# Changes to an antibody Fv against an SCP2 domain

A phenylalanine on a helix, with a tyrosine and a lysine nearby, marks the site on the SCP2 sterol-binding domain-containing protein of Hydrogenobacter thermophilus against which this Fv was modelled. All structures and binding effects described here were computed, and none was measured.

Target sequence: MKASTDDFLRELKLIAHHMEEAYRSKLESITSPLLLVIRLPDGTDARFVISKRGIKLYQEEQDIPQKIFITYRDFMRVLEKPSRALRYIFEGKIKVVGDYRILMKIFENTL

Starting Fv: VH: EVQLVESGGGLVQPGGSLRLSCAASGFTISDYNMDWVRQAPGKGLEWVADVYGDGSEKIYNQRFKGRFTLSVDRSKNTLYLQMNSLRAEDTAVYYCARIPGEETKKAYWGQGTLVTVSS VL: DIQMTQSPSSLSASVGDRVTITCKASQDILDLLAWYQQKPGKAPKLLIYSADSLETGVPSRFSGSGSGTDFTLTISSLQPEDFATYYCQQRLVVPYTFGQGTKVEIK

Predicted starting complex, target first:
């Protein structure tokens, strides 16, 4: 039985909540938001804003110049083994747009 | 066995359009990241654009300001680069490439196709 | 955009020489650097990925080193088939910029 868009979103929201707790102090130091775009298996996107307010679903009123693009499958593989992140950036599986130094500050020693 | 073959290059006047093709064999193109890279005669390499997987994640060098558009035809296992509003400085050999990854350890490049923009 | 500056722009060397080509990034790019070889009339060929990892089938006389902003490609003993132009490319952030190239001529 195929998982639905709602099933994928539910799992991603749970992950976002756990990541908020794990990285709360680093999130509080953020001065510019980051848009994480996750392409779901059905071809639609799940969009999250990473900011000092947490990791929340994107509301389309914002223009966010720092962006990361990844598929759902590749995102889950990075969660399983975070060392994949740099290799995936090199391969283009993770696409980084904008000032990447903000990303490096947020996830120091994680990536 | 893996091959990439570019086509669709040729002579075009400034302001014109061309569509380049990159036909892949030996692998399913929509499962990989594919780059377009160009090289003006006697000059260095310039990255043009990248597409991931099924063509849904397309990223362009902003230098081209929306003049170039990627698309993928899965049924033909072919990547396309639509180039509009062409300028003399777009004269180059255009290559497509598959970038090595965790599951595929070898890069592949096509032979290139020449685009000449001249009056 | 991150600028990639190669040195030297060209060099001449004899078969058997040790050749060193450098690439400097205008900003920290971690180890996300590739080296390519291109012979006249041919497509580029990937030699090194992730700064120091040899691509499959590349001779062991090629090696890469560096991280951050300063990177080096070394050919330990130059062979006649190594006459080519060499390019570095950063792959950390879009656009994935190349160096201007280094032409290696065999004396």
């Amino acid at each position: 039985m195929k998982a639905s868009t709602d099933d994928f979103l539910r799992e991603l929201k749970l992950i976002a909540h756990h990541m908020e707790e794990a990285y709360r102090s680093k999130l509080e130091s953020i001065t510019s938001p980051l848009l994480l775009v996750i392409r779901l298996p059905d071809g639609t996107d799940a969009r999250f804003v990473i900011s000092k307010r947490g990791i929340k679903l994107y509301q389309e009123e914002q223009d966010i110049p720092q962006k990361i693009f990844i598929t759902y499958r590749d995102f889950m593989r990075v969660l399983e083994k975070p060392s994949r992140a740099l290799r995936y950036i090199f391969e283009g599986k993770i696409k980084v747009v904008g000032d990447y130094r903000i990303l490096m500050k947020i996830f120091e020693n994680t990536l | 066995e893996v091959q990439l073959v570019e086509s669709g290059g040729g002579l075009v006047q400034p302001g014109g359009s061309l569509r380049l093709s990159c036909a892949a064999s030996g692998f399913t193109i929509s499962d990989y990241n594919m780059d377009w890279v160009r090289q003006a005669p006697g000059k260095g390499l310039e990255w043009v654009a990248d597409v991931y997987g099924d063509g849904s994640e397309k990223i362009y060098n902003q230098r081209f300001k929306g003049r170039f558009t990627l698309s993928v035809d899965r049924s033909k296992n072919t990547l396309y680069l639509q180039m509009n509003s062409l300028r003399a400085e777009d004269t180059a050999v255009y290559y497509c490439a598959r970038i090595p990854g965790e599951e595929t350890k070898k890069a592949y490049w096509g032979q290139g196709t020449l685009v000449t923009v001249s009056s | 955009d991150i600028q990639m500056t190669q040195s030297p722009s060209s060099l001449s060397a004899s078969v058997g020489d040790r050749v060193t080509i450098t690439c400097k990034a205008s900003q920290d790019i971690l180890d996300l650097l590739a080296w390519y070889q291109q012979k006249p009339g041919k497509a580029p060929k990937l030699l090194i990925y992730s700064a120091d990892s040899l691509e499959t089938g590349v001779p062991s006389r090629f090696s890469g080193s560096g991280s951050g902003t300063d990177f080096t490609l070394t050919i330990s003993s130059l062979q006649p088939e190594d006459f080519a132009t060499y390019y570095c490319q950063q792959r950390l952030v879009v656009p994935y910029t190349f160096g201007q190239g280094t032409k290696v001529e065999i004396k």

Numbering is sequential along each chain. Binder residues carry VH or VL, and unprefixed residues belong to the target. Each variant was built on and compared with the reference, the best design up to that point.

## VH D50Y

VH D50Y was predicted to reduce affinity sharply. The CDR-H2 aspartate had formed a salt bridge with K95, whereas the tyrosine variant could not be placed reliably. Lost charge pairing, added bulk or both may have been responsible.

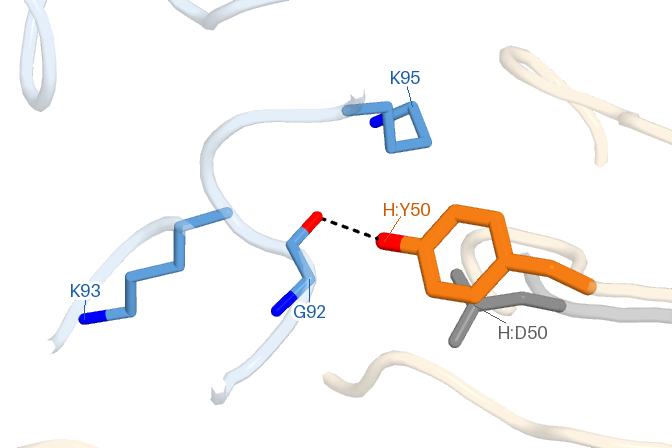
VH D50Y near G92, K93 and K95, with the old side chain gray, the new one orange and target residues blue. In every panel, a dashed line is a polar contact in that particular model; some don't hold up in repeat predictions, and the text doesn't count them.

## VH I99M

The change VH I99M tightened the modelled hold, and this variant became the reference. In CDR-H3, isoleucine had rested against E91, while methionine lay against F90, whose ring probably suited a flexible, nonpolar side chain. VH S56 and VH E57 also gained contacts with R39 and K95, respectively.

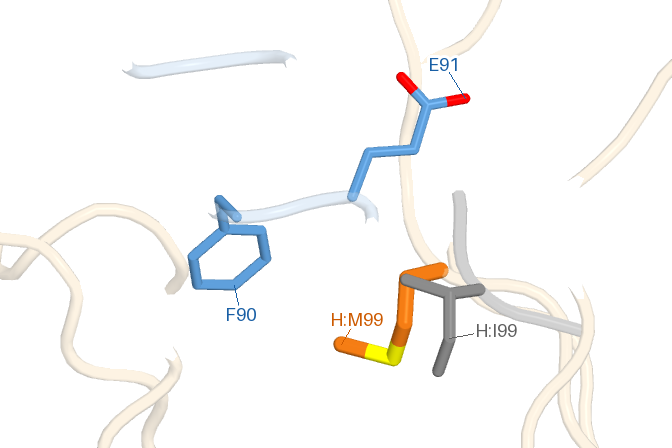
VH I99M beside F90 and E91.

## VH P100L, VH G101M, VL S50L and VL V94T

Introducing these four changes lowered predicted affinity. VH M101 reached K93 and VL L50 reached F90, while VH L100 stayed peripheral and VL T94 kept the backbone hydrogen bond to V96. However, VH E102 lost its salt bridge to R77, and VH N33 its hydrogen bond to the E91 backbone. No single change could be blamed.

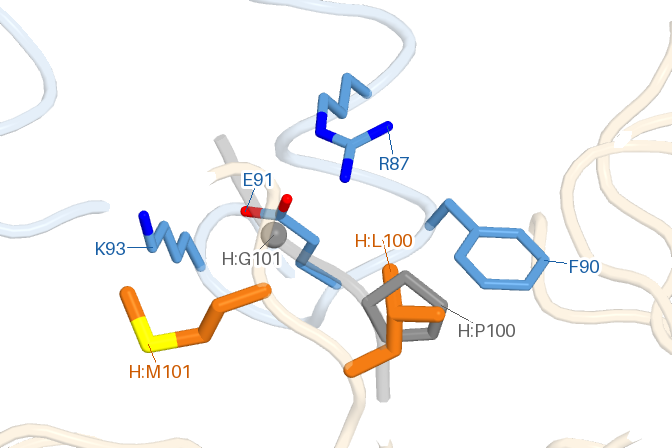
VH G101M and VH P100L near R87, F90, E91 and K93.

## VL L92E

With VL L92E, the Fv was expected to bind far worse. The CDR-L3 leucine had lain against Y100, and no dependable pose emerged with glutamate. A carboxylate there would probably give up water without finding a compensating partner.

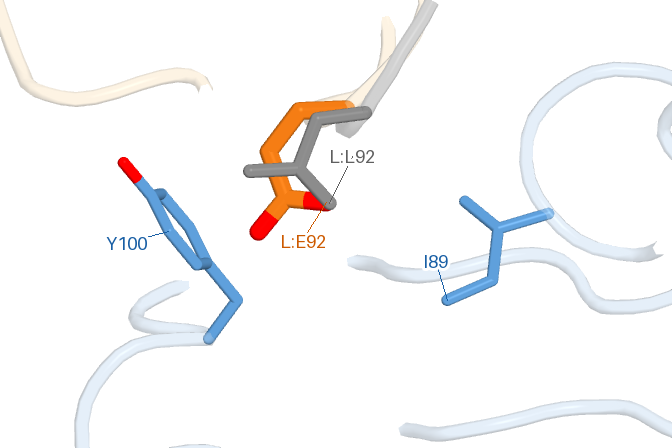
VL L92E laid onto the earlier pose, beside I89 and Y100.

## VH D31L, VH E102P, VL Y49F and VL V93L

Relative to the reference, this variant greatly weakened the predicted association. VH E102 had made salt bridges to R77 and R84 and a hydrogen bond to Y88; proline merely leaned on R87 and Y88. VL L93 lost V97, VL F49 added R87, and VH L31 remained marginal. Losing the glutamate was a plausible cause, though it was not isolated.

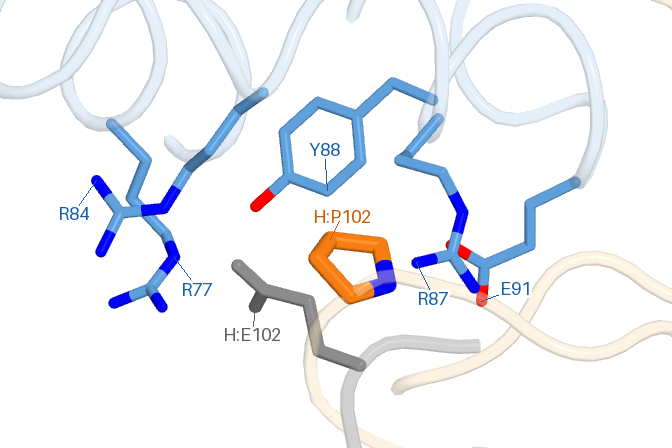
VH E102P among R77, R84, R87, Y88 and E91.

## VL L30Y

VL L30Y came out roughly neutral for predicted affinity and was not kept. Leucine and tyrosine both met M104, suggesting that this CDR-L1 position had room for a ring but little use for one.

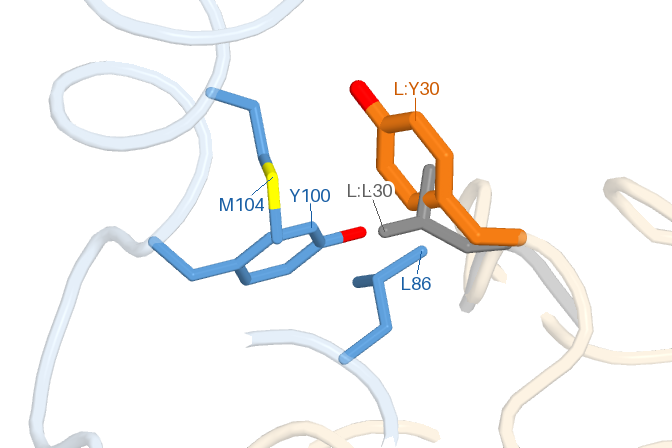
VL L30Y near L86, Y100 and M104.

## VL L32H

The change VL L32H left the modelled hold much looser. Leucine had nestled against L86, I89 and F90. Histidine kept all three neighbours and added a hydrogen bond to the L86 backbone, which apparently did not repay placing a polar ring in a hydrophobic patch.

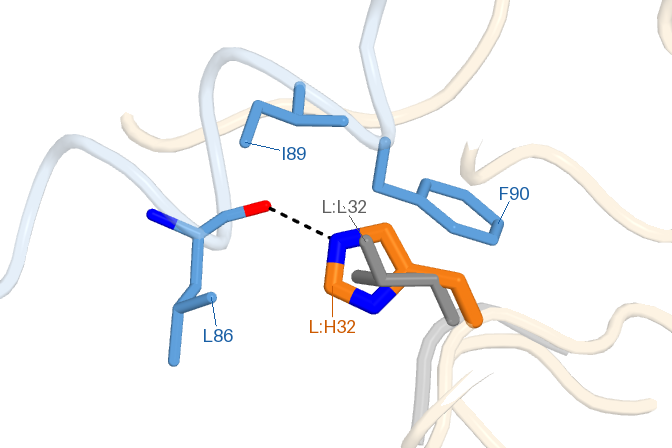
VL L32H against L86, I89 and F90.

## VH G101W

Introducing VH G101W lowered computed affinity. Glycine had only grazed R87 and E91. Tryptophan reached K93, but the adjacent VH E102 lost its salt bridge to R84, so the large ring may have displaced CDR-H3.

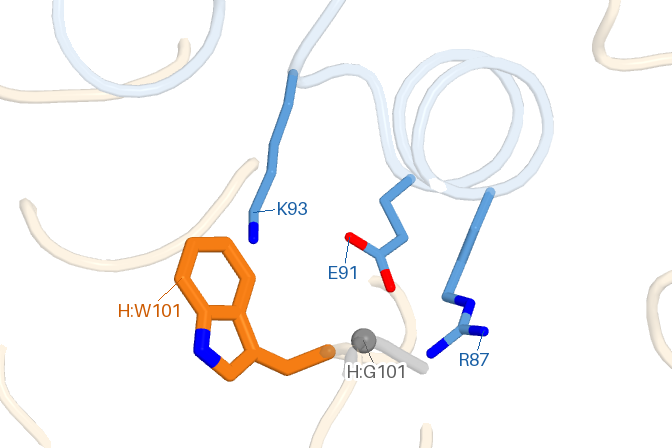
VH G101W near R87, E91 and K93.

## VH A107Y and VL V93I

With both changes made, the Fv was expected to bind worse. VL V93 had fitted against V96, V97 and Y100; isoleucine kept Y100 but exchanged the two strand valines for L103. VH Y107, like the alanine, made no lasting target contact, though VH M99 lost F90. Either change could have contributed.

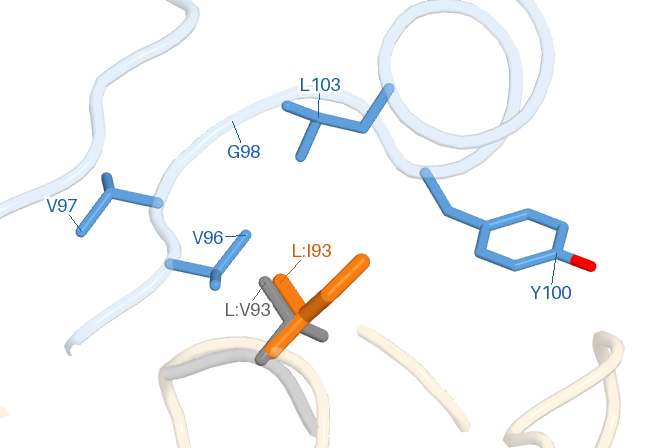
VL V93I among V96, V97, G98, Y100 and L103.

## VH P100I and VL R91Y

Relative to the reference, this pair severely weakened the modelled association. VL R91 had both rested on F90 and hydrogen-bonded to its backbone, whereas VH P100 only brushed F90 and E91. Without a trustworthy pose for the variant, I could not tell whether the arginine's contacts or the proline's rigidity mattered more.

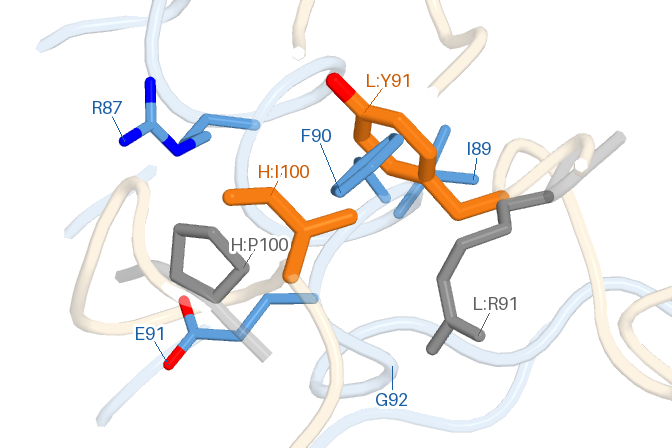
VL R91Y and VH P100I laid onto the earlier pose, near R87, I89, F90, E91 and G92.

## VH D50S, VH G101I, VL I29P and VL R91H

This set was predicted to reduce affinity heavily, and it too gave no reliable pose. It removed the aspartate paired with K95 and the arginine on F90, while replacing a flexible CDR-H3 glycine and putting proline into CDR-L1. Any of these might have hurt.

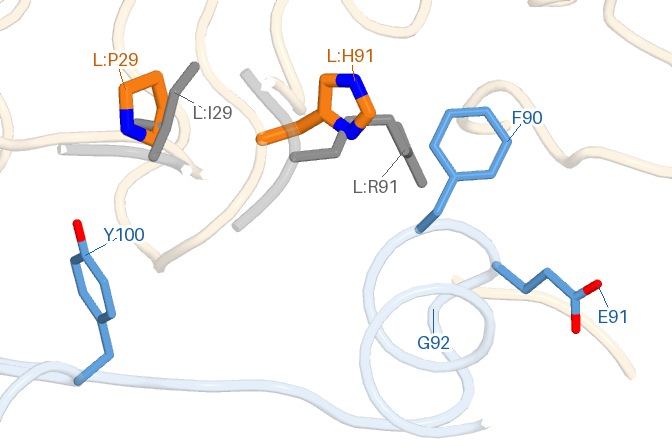
VL R91H and VL I29P with F90, E91, G92 and Y100.

## VH N33Q

The change VH N33Q loosened the predicted hold. Glutamine preserved this CDR-H1 position's contact with G92 and hydrogen bond to K95, and added K93, but lost the bond to the E91 backbone. The extra methylene probably made the amide fit less well.

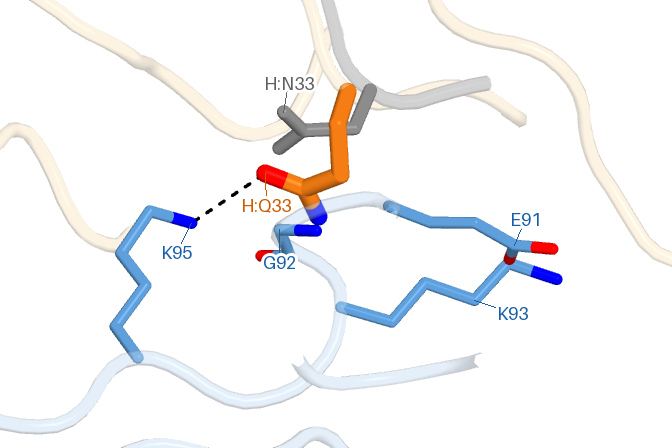
VH N33Q beside E91, G92, K93 and K95.

## VH D54E and VL L32V

Introducing VH D54E and VL L32V raised predicted affinity, and both were carried forward. Valine gave up L86 and I89 but remained a nonpolar partner for F90. The glutamate just reached R39, where aspartate had made no steady contact. Elsewhere, VH Y52 gained a hydrogen bond to D74 and VL V94 met V97, so the benefit may have come from a resettling of the interface.

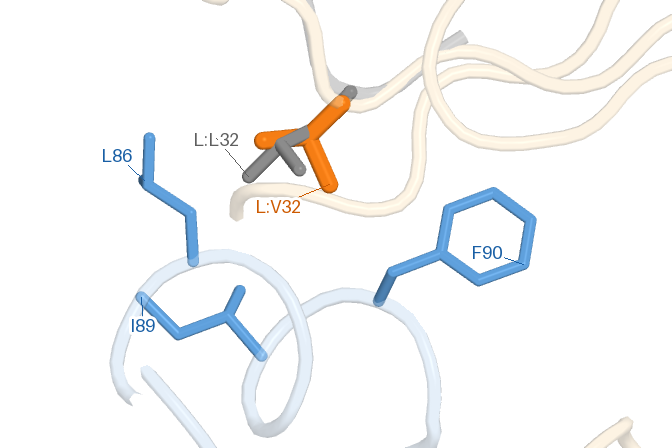
VL L32V beside L86, I89 and F90.

## VL L92R

With VL L92R, binding was expected to be far worse. Leucine had contacted I89 and Y100; arginine kept Y100 and hydrogen-bonded to its backbone, but lost I89. Since both charges had now fared badly here, the position appeared to need a hydrophobic side chain.

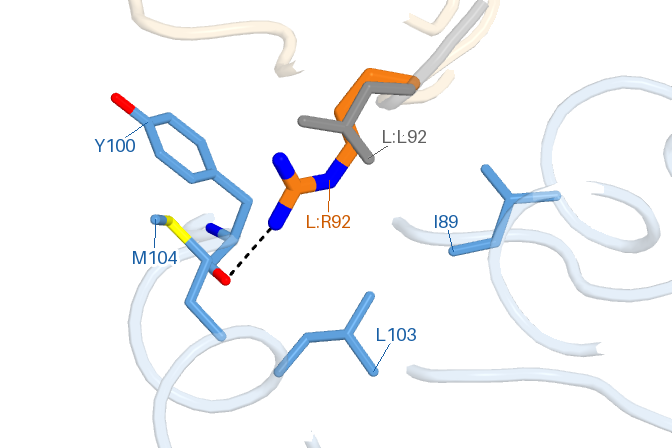
VL L92R near I89, Y100, L103 and M104.

## VH G55D, VH G101M, VL D31N and VL L33F

Relative to the reference, these changes left the predicted association about the same and were not kept. VH M101 settled against E91 and K93, while VH D55, VL N31 and VL F33 still only skimmed R39, L86 and F90, respectively. The added packing brought no evident net gain.

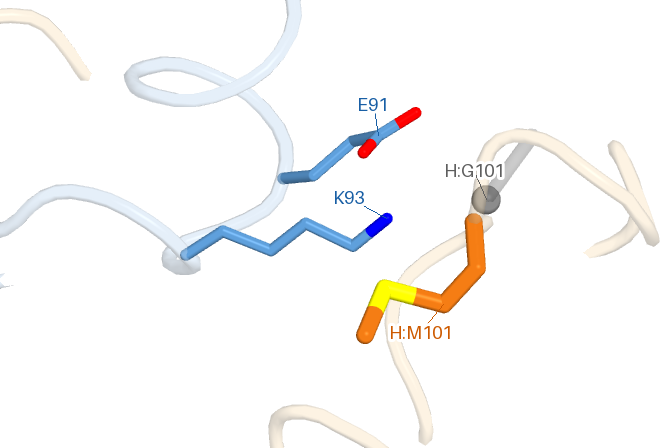
VH G101M beside E91 and K93.

## VH G53P, VH S56N, VH E57I and VH A107E

This combination was predicted to enhance affinity and became the reference. VH E57 had touched F69 while lying near the like-charged D45. Isoleucine removed that repulsion and spread across R39, F69, I70, T71 and K95, and VH N56 made a backbone hydrogen bond to R39. VH P53 and VH E107 had no steady target contacts. The isoleucine offered the readiest explanation, but was never tested alone.

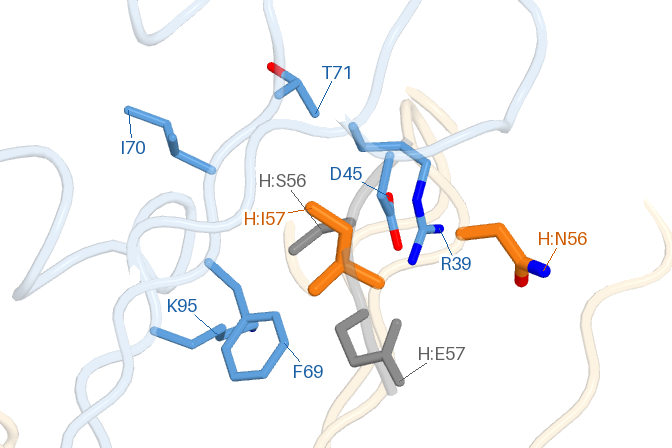
VH E57I and VH S56N with R39, D45, F69, I70, T71 and K95.

## The resulting Fv

That last variant was the best overall, predicted to bind far better than the start. It carried VH G53P, VH D54E, VH S56N, VH E57I, VH I99M, VH A107E and VL L32V.

Final Fv: VH: EVQLVESGGGLVQPGGSLRLSCAASGFTISDYNMDWVRQAPGKGLEWVADVYPEGNIKIYNQRFKGRFTLSVDRSKNTLYLQMNSLRAEDTAVYYCARMPGEETKKEYWGQGTLVTVSS VL: DIQMTQSPSSLSASVGDRVTITCKASQDILDVLAWYQQKPGKAPKLLIYSADSLETGVPSRFSGSGSGTDFTLTISSLQPEDFATYYCQQRLVVPYTFGQGTKVEIK

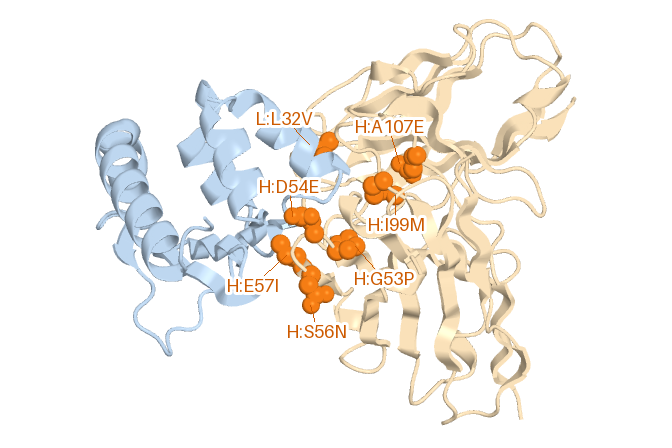
The final complex, with the target pale blue, the binder pale orange and side chains that differ from the start as orange spheres.

## What this target wants

On the light chain, the predictions favored nonpolar cover for I89, F90 and Y100: an aliphatic residue at VL 32, leucine at VL 92 and, less certainly, valine at VL 93. VL R91 stayed against F90, and the VL V94 backbone paired with V96.

On the heavy chain, they favored the short, polar VH D50 and VH N33 at K95, and probably an acid at VH 102 near the helical arginines. VH Y52 hydrogen-bonded to R73 and D74, and a hydrophobic VH 57 appeared to suit the strands around F69. Methionine was preferred to isoleucine at VH 99, although its F90 contact did not persist in the final model.

The predictions argued against charge at VL 92, histidine at VL 32, a longer amide at VH 33, tyrosine at VH 50 and tryptophan at VH 101. On the hydrophobic face, an extra hydrogen bond did not make up for losing a well-fitted nonpolar side chain.